The target is a MarR family transcriptional regulator: MADVDADYWTMADIAEHLGIKLRSVHTYRTRGDLPPEDHMIGRTPVWRPATITSWKRPGQGAGGGRPRKDASET

The starting binder was this nanobody, numbered sequentially along its chain: QVQLQESGGGLVQAGGSLRLSCAASGNTDNLKISGWYRQAPGKERELVASIIDVDITRYADSVKGRFTISRDNAKNTVYLQMNSLKPEDTAVYYCAAKRFTGIGVRYLRGNDADYWGQGTQVTVSS

The predicted pose of the binder on its target:
């Protein structure tokens, strides 16, 4: 379980919190599905725990993930 | 394997300013979590300000608006700018640091730092 008392989480902490592989968290970030990082520590992105606990992963709730932009309808 | 050396302490009248410096030497890899503590005679050491990397800062309520912590990564040096000094700021000031490990990132708190300086005296006369 990720350290709930930490001030910030790295992607490794997010992986532990969600119970998924670090590579899967990296994939979420690469696709732009993670919330924006709250800060960078050097080259390492970090998030406040609340940013992650309030985030709904794509496909994890009713209605699914982020709406896709459709060039014909926007 | 890390040495922290404080400088910039001294005697100053109330309302004055001082800037403390903390130079790190040795193996400074990932030494990104730093802070300043102080200890007045007969009191426990208390955290005054902490910084992660260059821009994630936190202050004790007693110094907010008067003290500013900063870091120069090129010099491996952390600073504490102390303005509007009061007699109750009189203490030995200690630089402290901990490595960023990539998991469970925390400001320094309590006495959980891995490395400590020898301290520098700050005395504020009324």

Every structure and outcome here comes from computation, not measurement.

## Mutant 1: D55L and R109N

Set against the starting design, our first reference, the D55L/R109N mutant was predicted to bind equally well. In CDR2, D55 had only grazed the target's H39 and M40, and leucine made no lasting contact. In CDR3, asparagine gave up R109's salt bridge to the target's D7. That bridge may have been dispensable, perhaps because the binder's R58 also paired with D7.

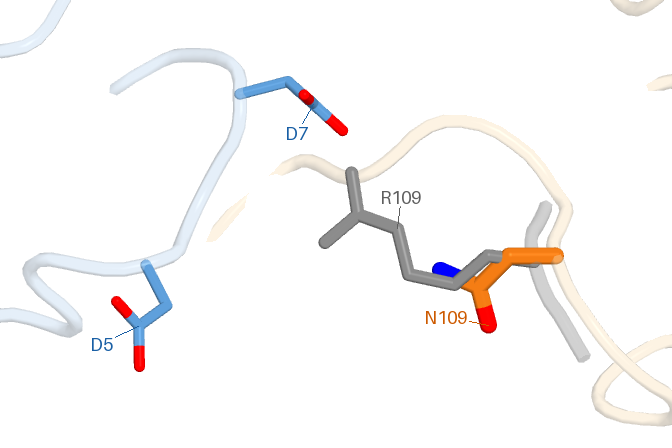
R109N near the target's D5 and D7, with the old side chain gray, the new one orange and target residues blue. These views use one predicted model apiece and draw its polar contacts as dashes; the text counts only contacts that most of the models share.

## Mutant 2: F100L

The F100L mutant's affinity was estimated to be lower than the reference's. F100, in CDR3, had packed against the target's T10, I41 and T44, and with leucine there the binder could not be placed reliably. Leucine is hydrophobic too, but it probably lacked the ring's broad face for covering all three.

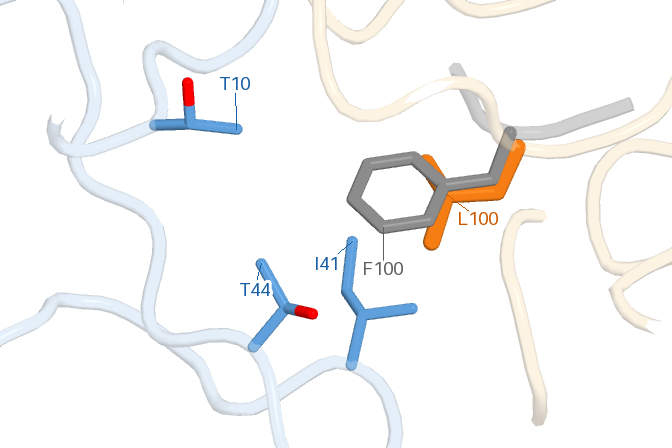
F100L with the target's T10, I41 and T44.

## Mutant 3: V105F and Y107K

Together, V105F and Y107K likely made the binder looser than the reference. Both sat in CDR3. V105 had formed backbone-to-backbone hydrogen bonds with the target's D7 and Y8 while packing on Y8 and I41. Y107 had rested against D7 and hydrogen-bonded to it through the backbone. The mutant's binding mode was uncertain. A ring may have crowded valine's space, but either mutation could have been responsible.

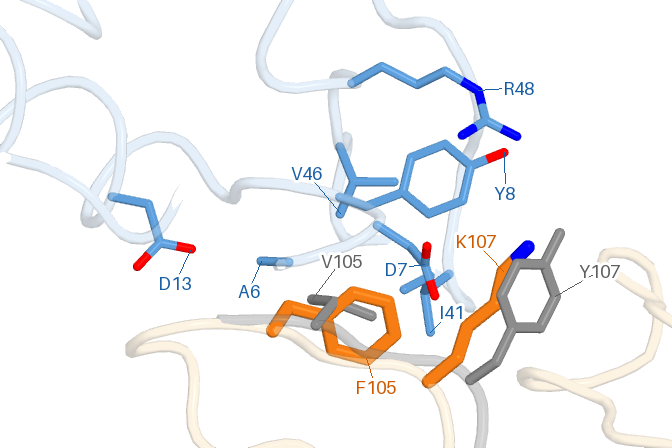
V105F and Y107K amid target residues including D7, Y8 and I41.

## Mutant 4: I52Y

With I52Y, predicted binding went down relative to the reference. The CDR2 isoleucine had been one of several binder side chains gathered on I41, a hydrophobic residue on a target strand. Tyrosine yielded no dependable model of the complex, possibly because it was too bulky for that shared space.

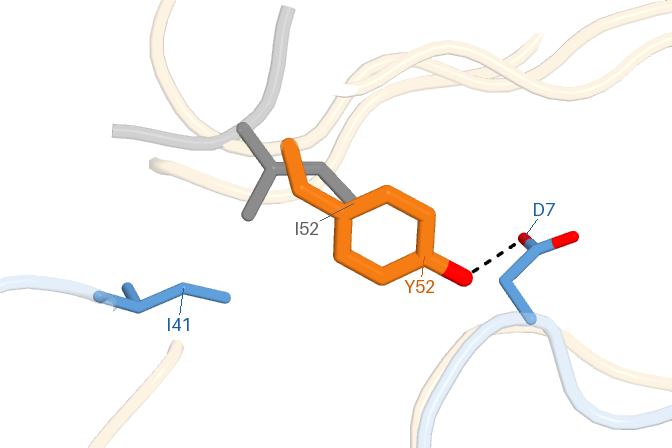
I52Y beside the target's D7 and I41.

## Mutant 5: D55S

The D55S mutant was modelled as an equivalent binder to the reference. Serine brushed the target's H39, where aspartate had brushed both H39 and M40. Losing the charge made little apparent difference, as might be expected at the rim of an interface.

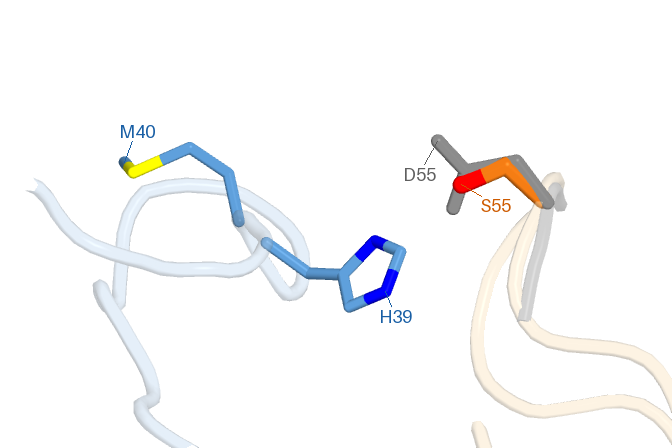
D55S near the target's H39 and M40.

## Mutant 6: R106W

Estimated affinity for R106W was close to the reference's, although the binder shifted position. This CDR3 arginine had formed a salt bridge with the target's D3 and packed on D5 and A6. Tryptophan instead lay against Y8, T10 and I41 and hydrogen-bonded to D13.

The binder's D55 and Y107 gained hydrogen bonds to the target's H39 and D3, respectively. Meanwhile, its D53 let go of the target's I41 and G42, and its G104 lost a backbone hydrogen bond to the target's D13. The gains and losses apparently balanced, and arginine stayed.

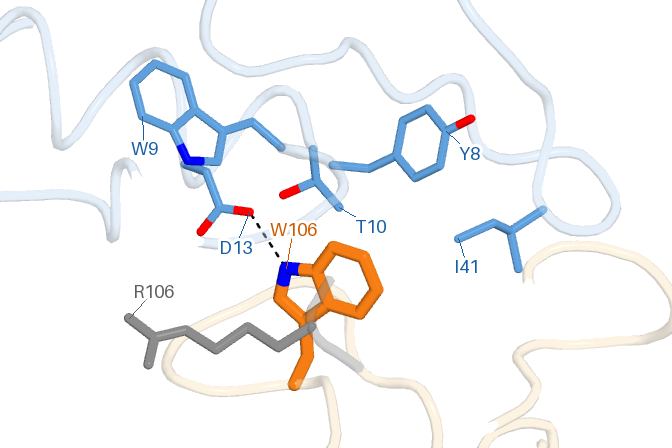
R106W with the target's Y8, T10, D13 and I41, the old binder overlaid on the new pose.

## Mutant 7: K32P and R106Y

K32P with R106Y likely loosened binding compared with the reference, and no convincing pose emerged. K32, in CDR1, had packed on the target's I41, and proline could have distorted that binder loop. Tyrosine removed the charge that had paired with the target's D3. The two effects could not be separated.

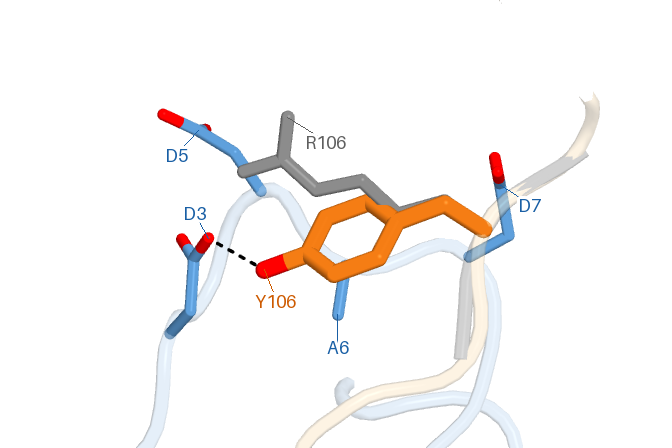
R106Y near the target's D3, D5, A6 and D7.

## Mutant 8: R106K

R106K sent predicted binding up, and this mutant became the reference. Lysine kept arginine's salt bridge to the target's D3 and its packing on D5 and A6. A positive charge suits this acidic loop, but both residues carry one, and their matching contacts left the gain unexplained.

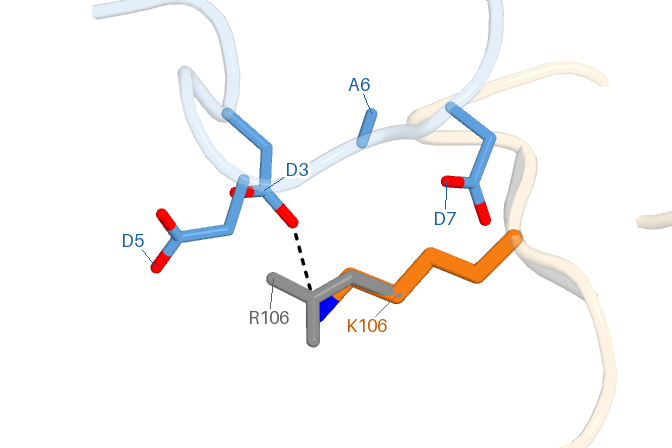
R106K with the target's D3, D5, A6 and D7.

## Mutant 9: K106Y

Against the new reference, K106Y was predicted to be a weaker binder. Tyrosine packed on the target's D3 and A6 and hydrogen-bonded to D3, but the salt bridge and the D5 contact were gone. In this pose, a neutral hydrogen bond seemed a poor substitute for a charge pair.

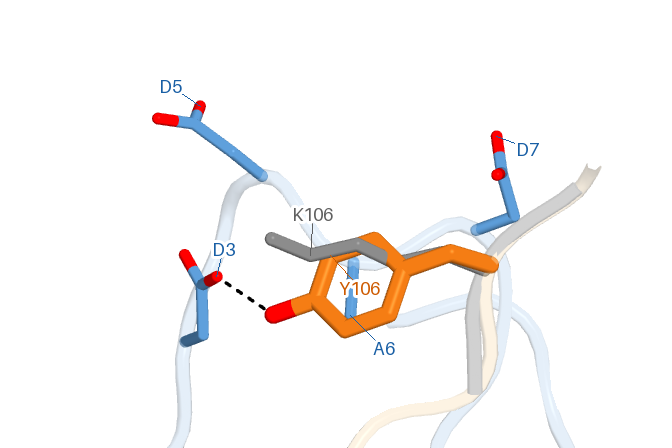
K106Y beside the target's D3, D5, A6 and D7.

## Mutant 10: G102D

The G102D mutant's estimated affinity fell below the reference's. Aspartate preserved this CDR3 glycine's backbone hydrogen bond to the target's T10, but the binder's Y107 lost the packing it had on the target's Y8. The added side chain may have restricted the loop, or its negative charge may have been unwelcome near an acidic surface.

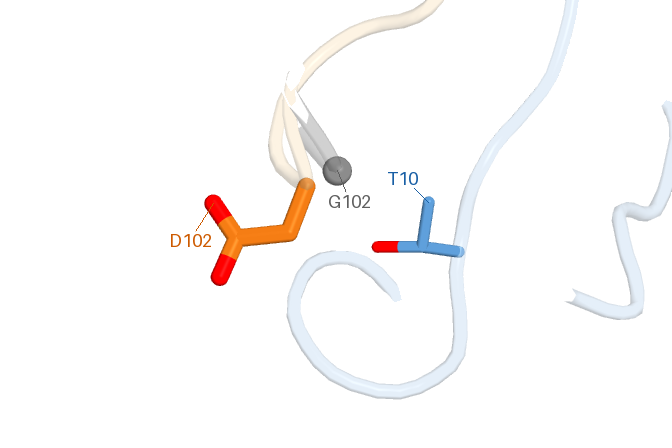
G102D next to the target's T10.

## Mutant 11: F100I and I103K

F100I plus I103K likely made the binder far looser than the reference, and left it without a trustworthy pose. I103, in CDR3, had only skimmed the target's T10, A12 and D13, whereas F100 had been packed against T10, I41 and T44. Losing the ring was the more obvious suspect, though the lysine could have contributed.

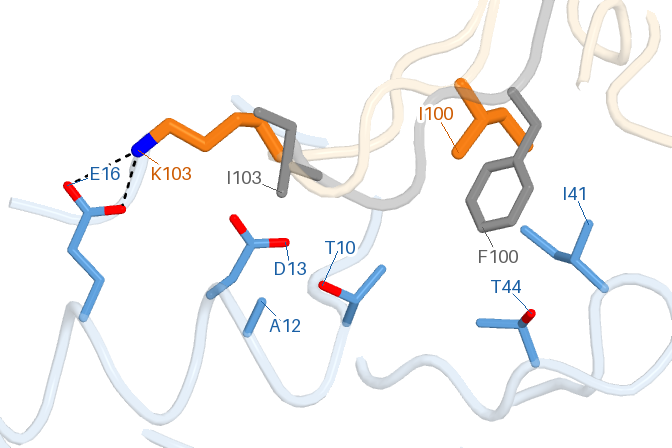
F100I and I103K with target residues including T10, A12, D13, I41 and T44.

## Mutant 12: Y107H

With Y107H, computed binding was flat against the reference. Histidine retained the backbone hydrogen bond to the target's D7 but dropped tyrosine's packing on D7 and Y8. The binder's I56 also lost contact with the target's I41. The backbone bond may therefore have mattered more than the tyrosine ring.

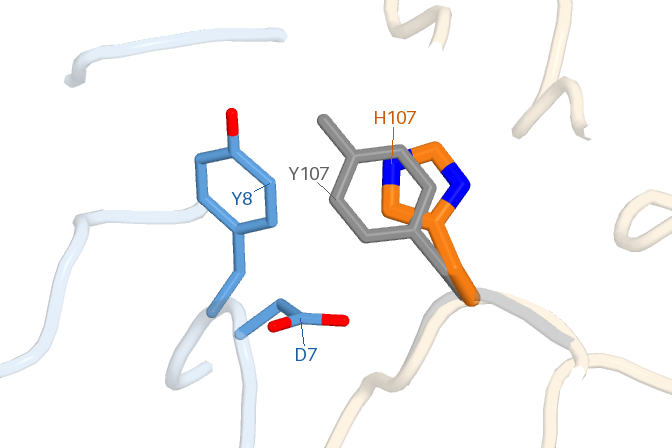
Y107H by the target's D7 and Y8.

## Mutant 13: F100L and I103V

The F100L/I103V mutant was modelled as a weaker binder than the reference. Valine, like isoleucine, lightly touched the target's T10, A12 and D13. Leucine still reached I41 but no longer T10 or T44. The binder's V105 and Y107 also lost their packing on the target's I41 and Y8, respectively. Since F100L had been unfavorable alone, it was the likelier cause, and the ring may have helped seat the rest of CDR3.

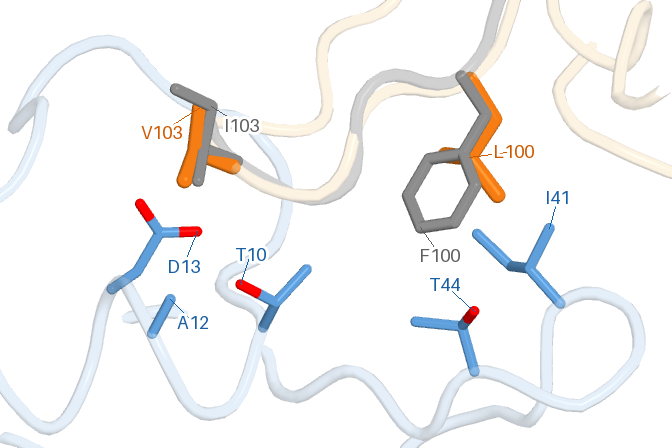
F100L and I103V with the target's T10, A12, D13, I41 and T44.

## Mutant 14: K106N

Affinity for K106N was estimated to be lower than for the reference. Asparagine packed on the target's A6 and found a hydrogen bond to the D7 backbone, but lost the D3 salt bridge and the D5 contact. The binder's K32 also came off the target's I41. As with tyrosine, a neutral hydrogen bond apparently could not replace lysine's charge.

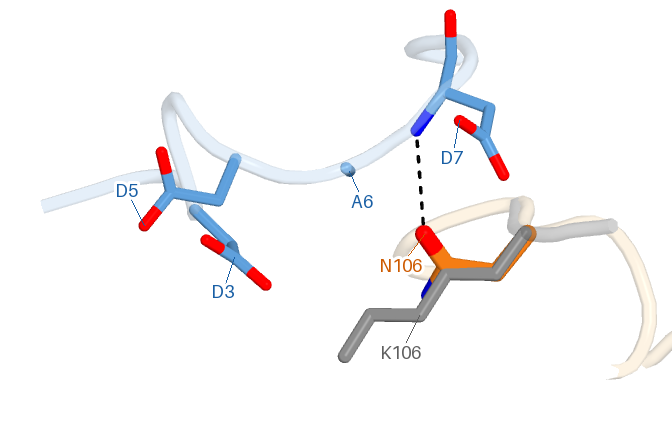
K106N near the target's D3, D5, A6 and D7.

## Mutant 15: D53Y and G104S

D53Y and G104S together likely made the binder tighter than the reference, and both were carried forward. In CDR2, D53 had packed on the target's I41 and hydrogen-bonded to the G42 backbone. Tyrosine gave up that bond and packed on both residues. In CDR3, serine kept glycine's backbone hydrogen bond to D13, on a target helix, and added contact with D3.

The binder's K32 lost its packing on the target's I41, evidently an affordable loss. Broader packing and one less negative charge may both have helped, but neither mutation was tested alone.

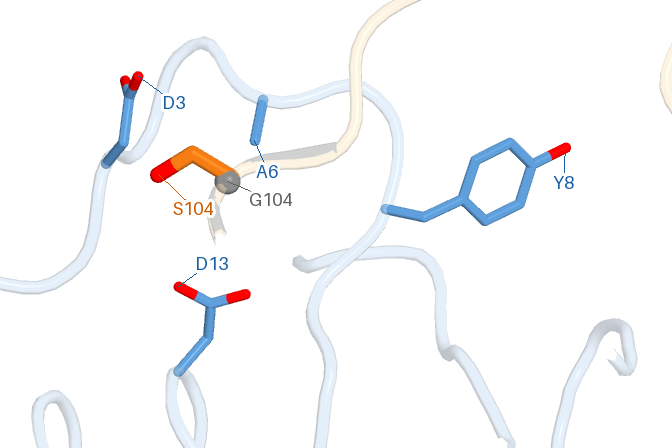
G104S among the target's D3, A6, Y8 and D13.

## Mutant 16: I56M

I56M pushed predicted binding above the reference's and was kept as well. This CDR2 position packed on the target's Y8, H39 and I41 both before and after. Methionine is longer and more flexible than isoleucine, so it may have fitted that surface more closely. Elsewhere, the binder's R109 gained a hydrogen bond to the backbone of the target's D5.

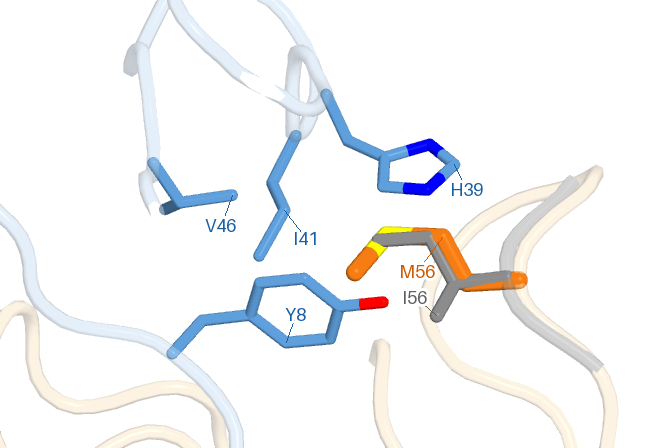
I56M with the target's Y8, H39, I41 and V46.

## Mutant 17: T28I

The T28I mutant was predicted to be equivalent to the reference. Neither threonine nor isoleucine at this CDR1 position held a contact with the target, so the added hydrophobic surface presumably had nothing to pack against.

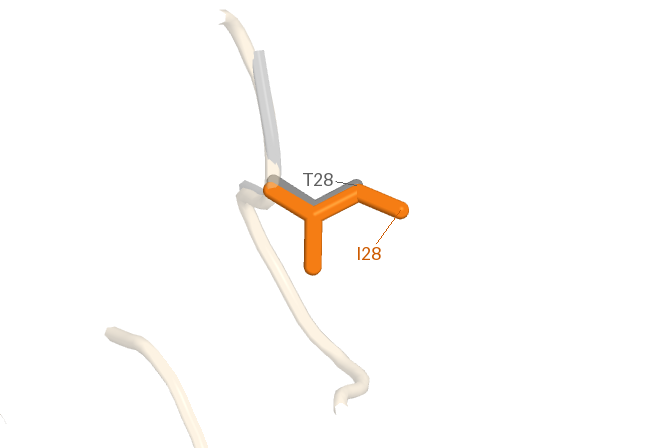
T28I, with no target residue close enough to draw.

## Mutant 18: F100T

The F100T mutant's estimated affinity was far below the reference's, and its placement on the target was unresolved. Small, polar threonine probably left much of the patch formed by the target's T10, I41 and T44 uncovered. Every mutant that replaced this phenylalanine had lost ground in the predictions.

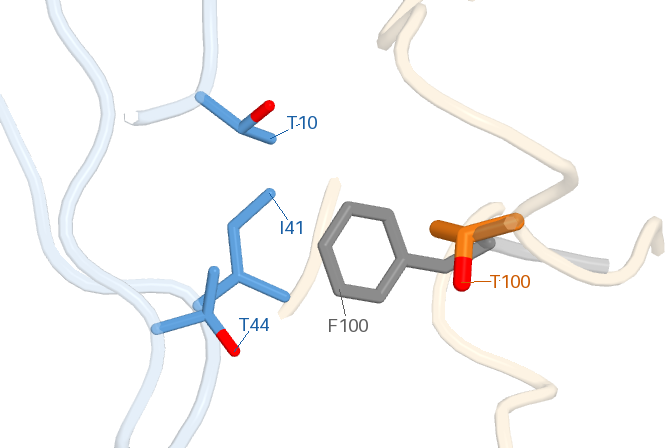
F100T facing the target's T10, I41 and T44.

## Mutant 19: T28I and A113G

T28I with A113G likely left binding neither tighter nor looser than the reference's. Position 28 again stayed clear of the target, and position 113 in CDR3 made no persistent contact as alanine or glycine. Neither mutation was kept.

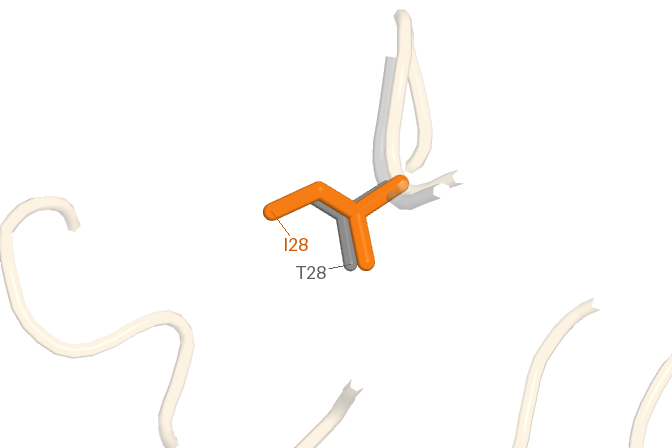
T28I in the double mutant, with no target residue near enough to show.

## What the target wants

The best design was mutant 16, carrying D53Y, I56M, G104S and R106K: QVQLQESGGGLVQAGGSLRLSCAASGNTDNLKISGWYRQAPGKERELVASIIYVDMTRYADSVKGRFTISRDNAKNTVYLQMNSLKPEDTAVYYCAAKRFTGISVKYLRGNDADYWGQGTQVTVSS

It was predicted to bind far better than the starting nanobody, with moderate confidence in the modelled interface.

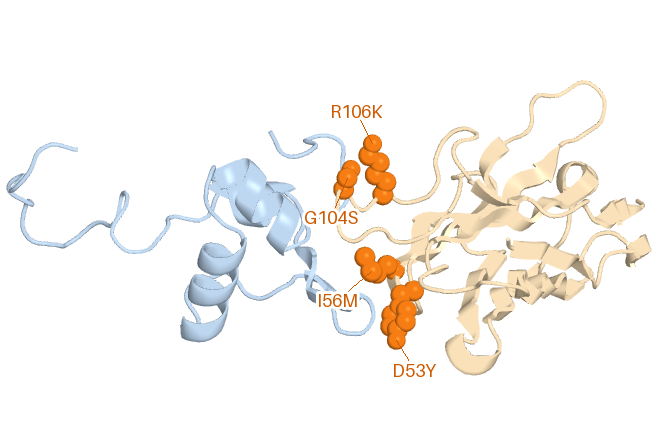
The final complex, with the target pale blue, the binder pale orange and the side chains that differ from the start as orange spheres.

The predictions favored a hydrophobic cluster around the target's I41, built from the binder's I52, Y53, M56, F100 and V105. Position 100 did best with an aromatic ring spanning the target's T10, I41 and T44. Position 52 preferred compact isoleucine to tyrosine, and position 56 preferred flexible methionine to isoleucine. Tyrosine at 53 and serine at 104 were favored as a pair.

They also favored positive charge facing the target's acidic loop, above all the binder's K106 against the target's D3. The binder's R58 and R109 paired with the target's D7, although R109 had looked replaceable early on. Backbone hydrogen bonds from binder positions 102, 104, 105 and 107 tied CDR3 to the target's D7, Y8, T10 and D13.

By these predictions, the things to avoid were smaller side chains at binder position 100, tyrosine at 52, aspartate at 102, and tyrosine or asparagine in place of K106. The V105F/Y107K and K32P/R106Y pairs were also disfavored, while the mutations tried at 28, 55 and 113 offered no computed gain.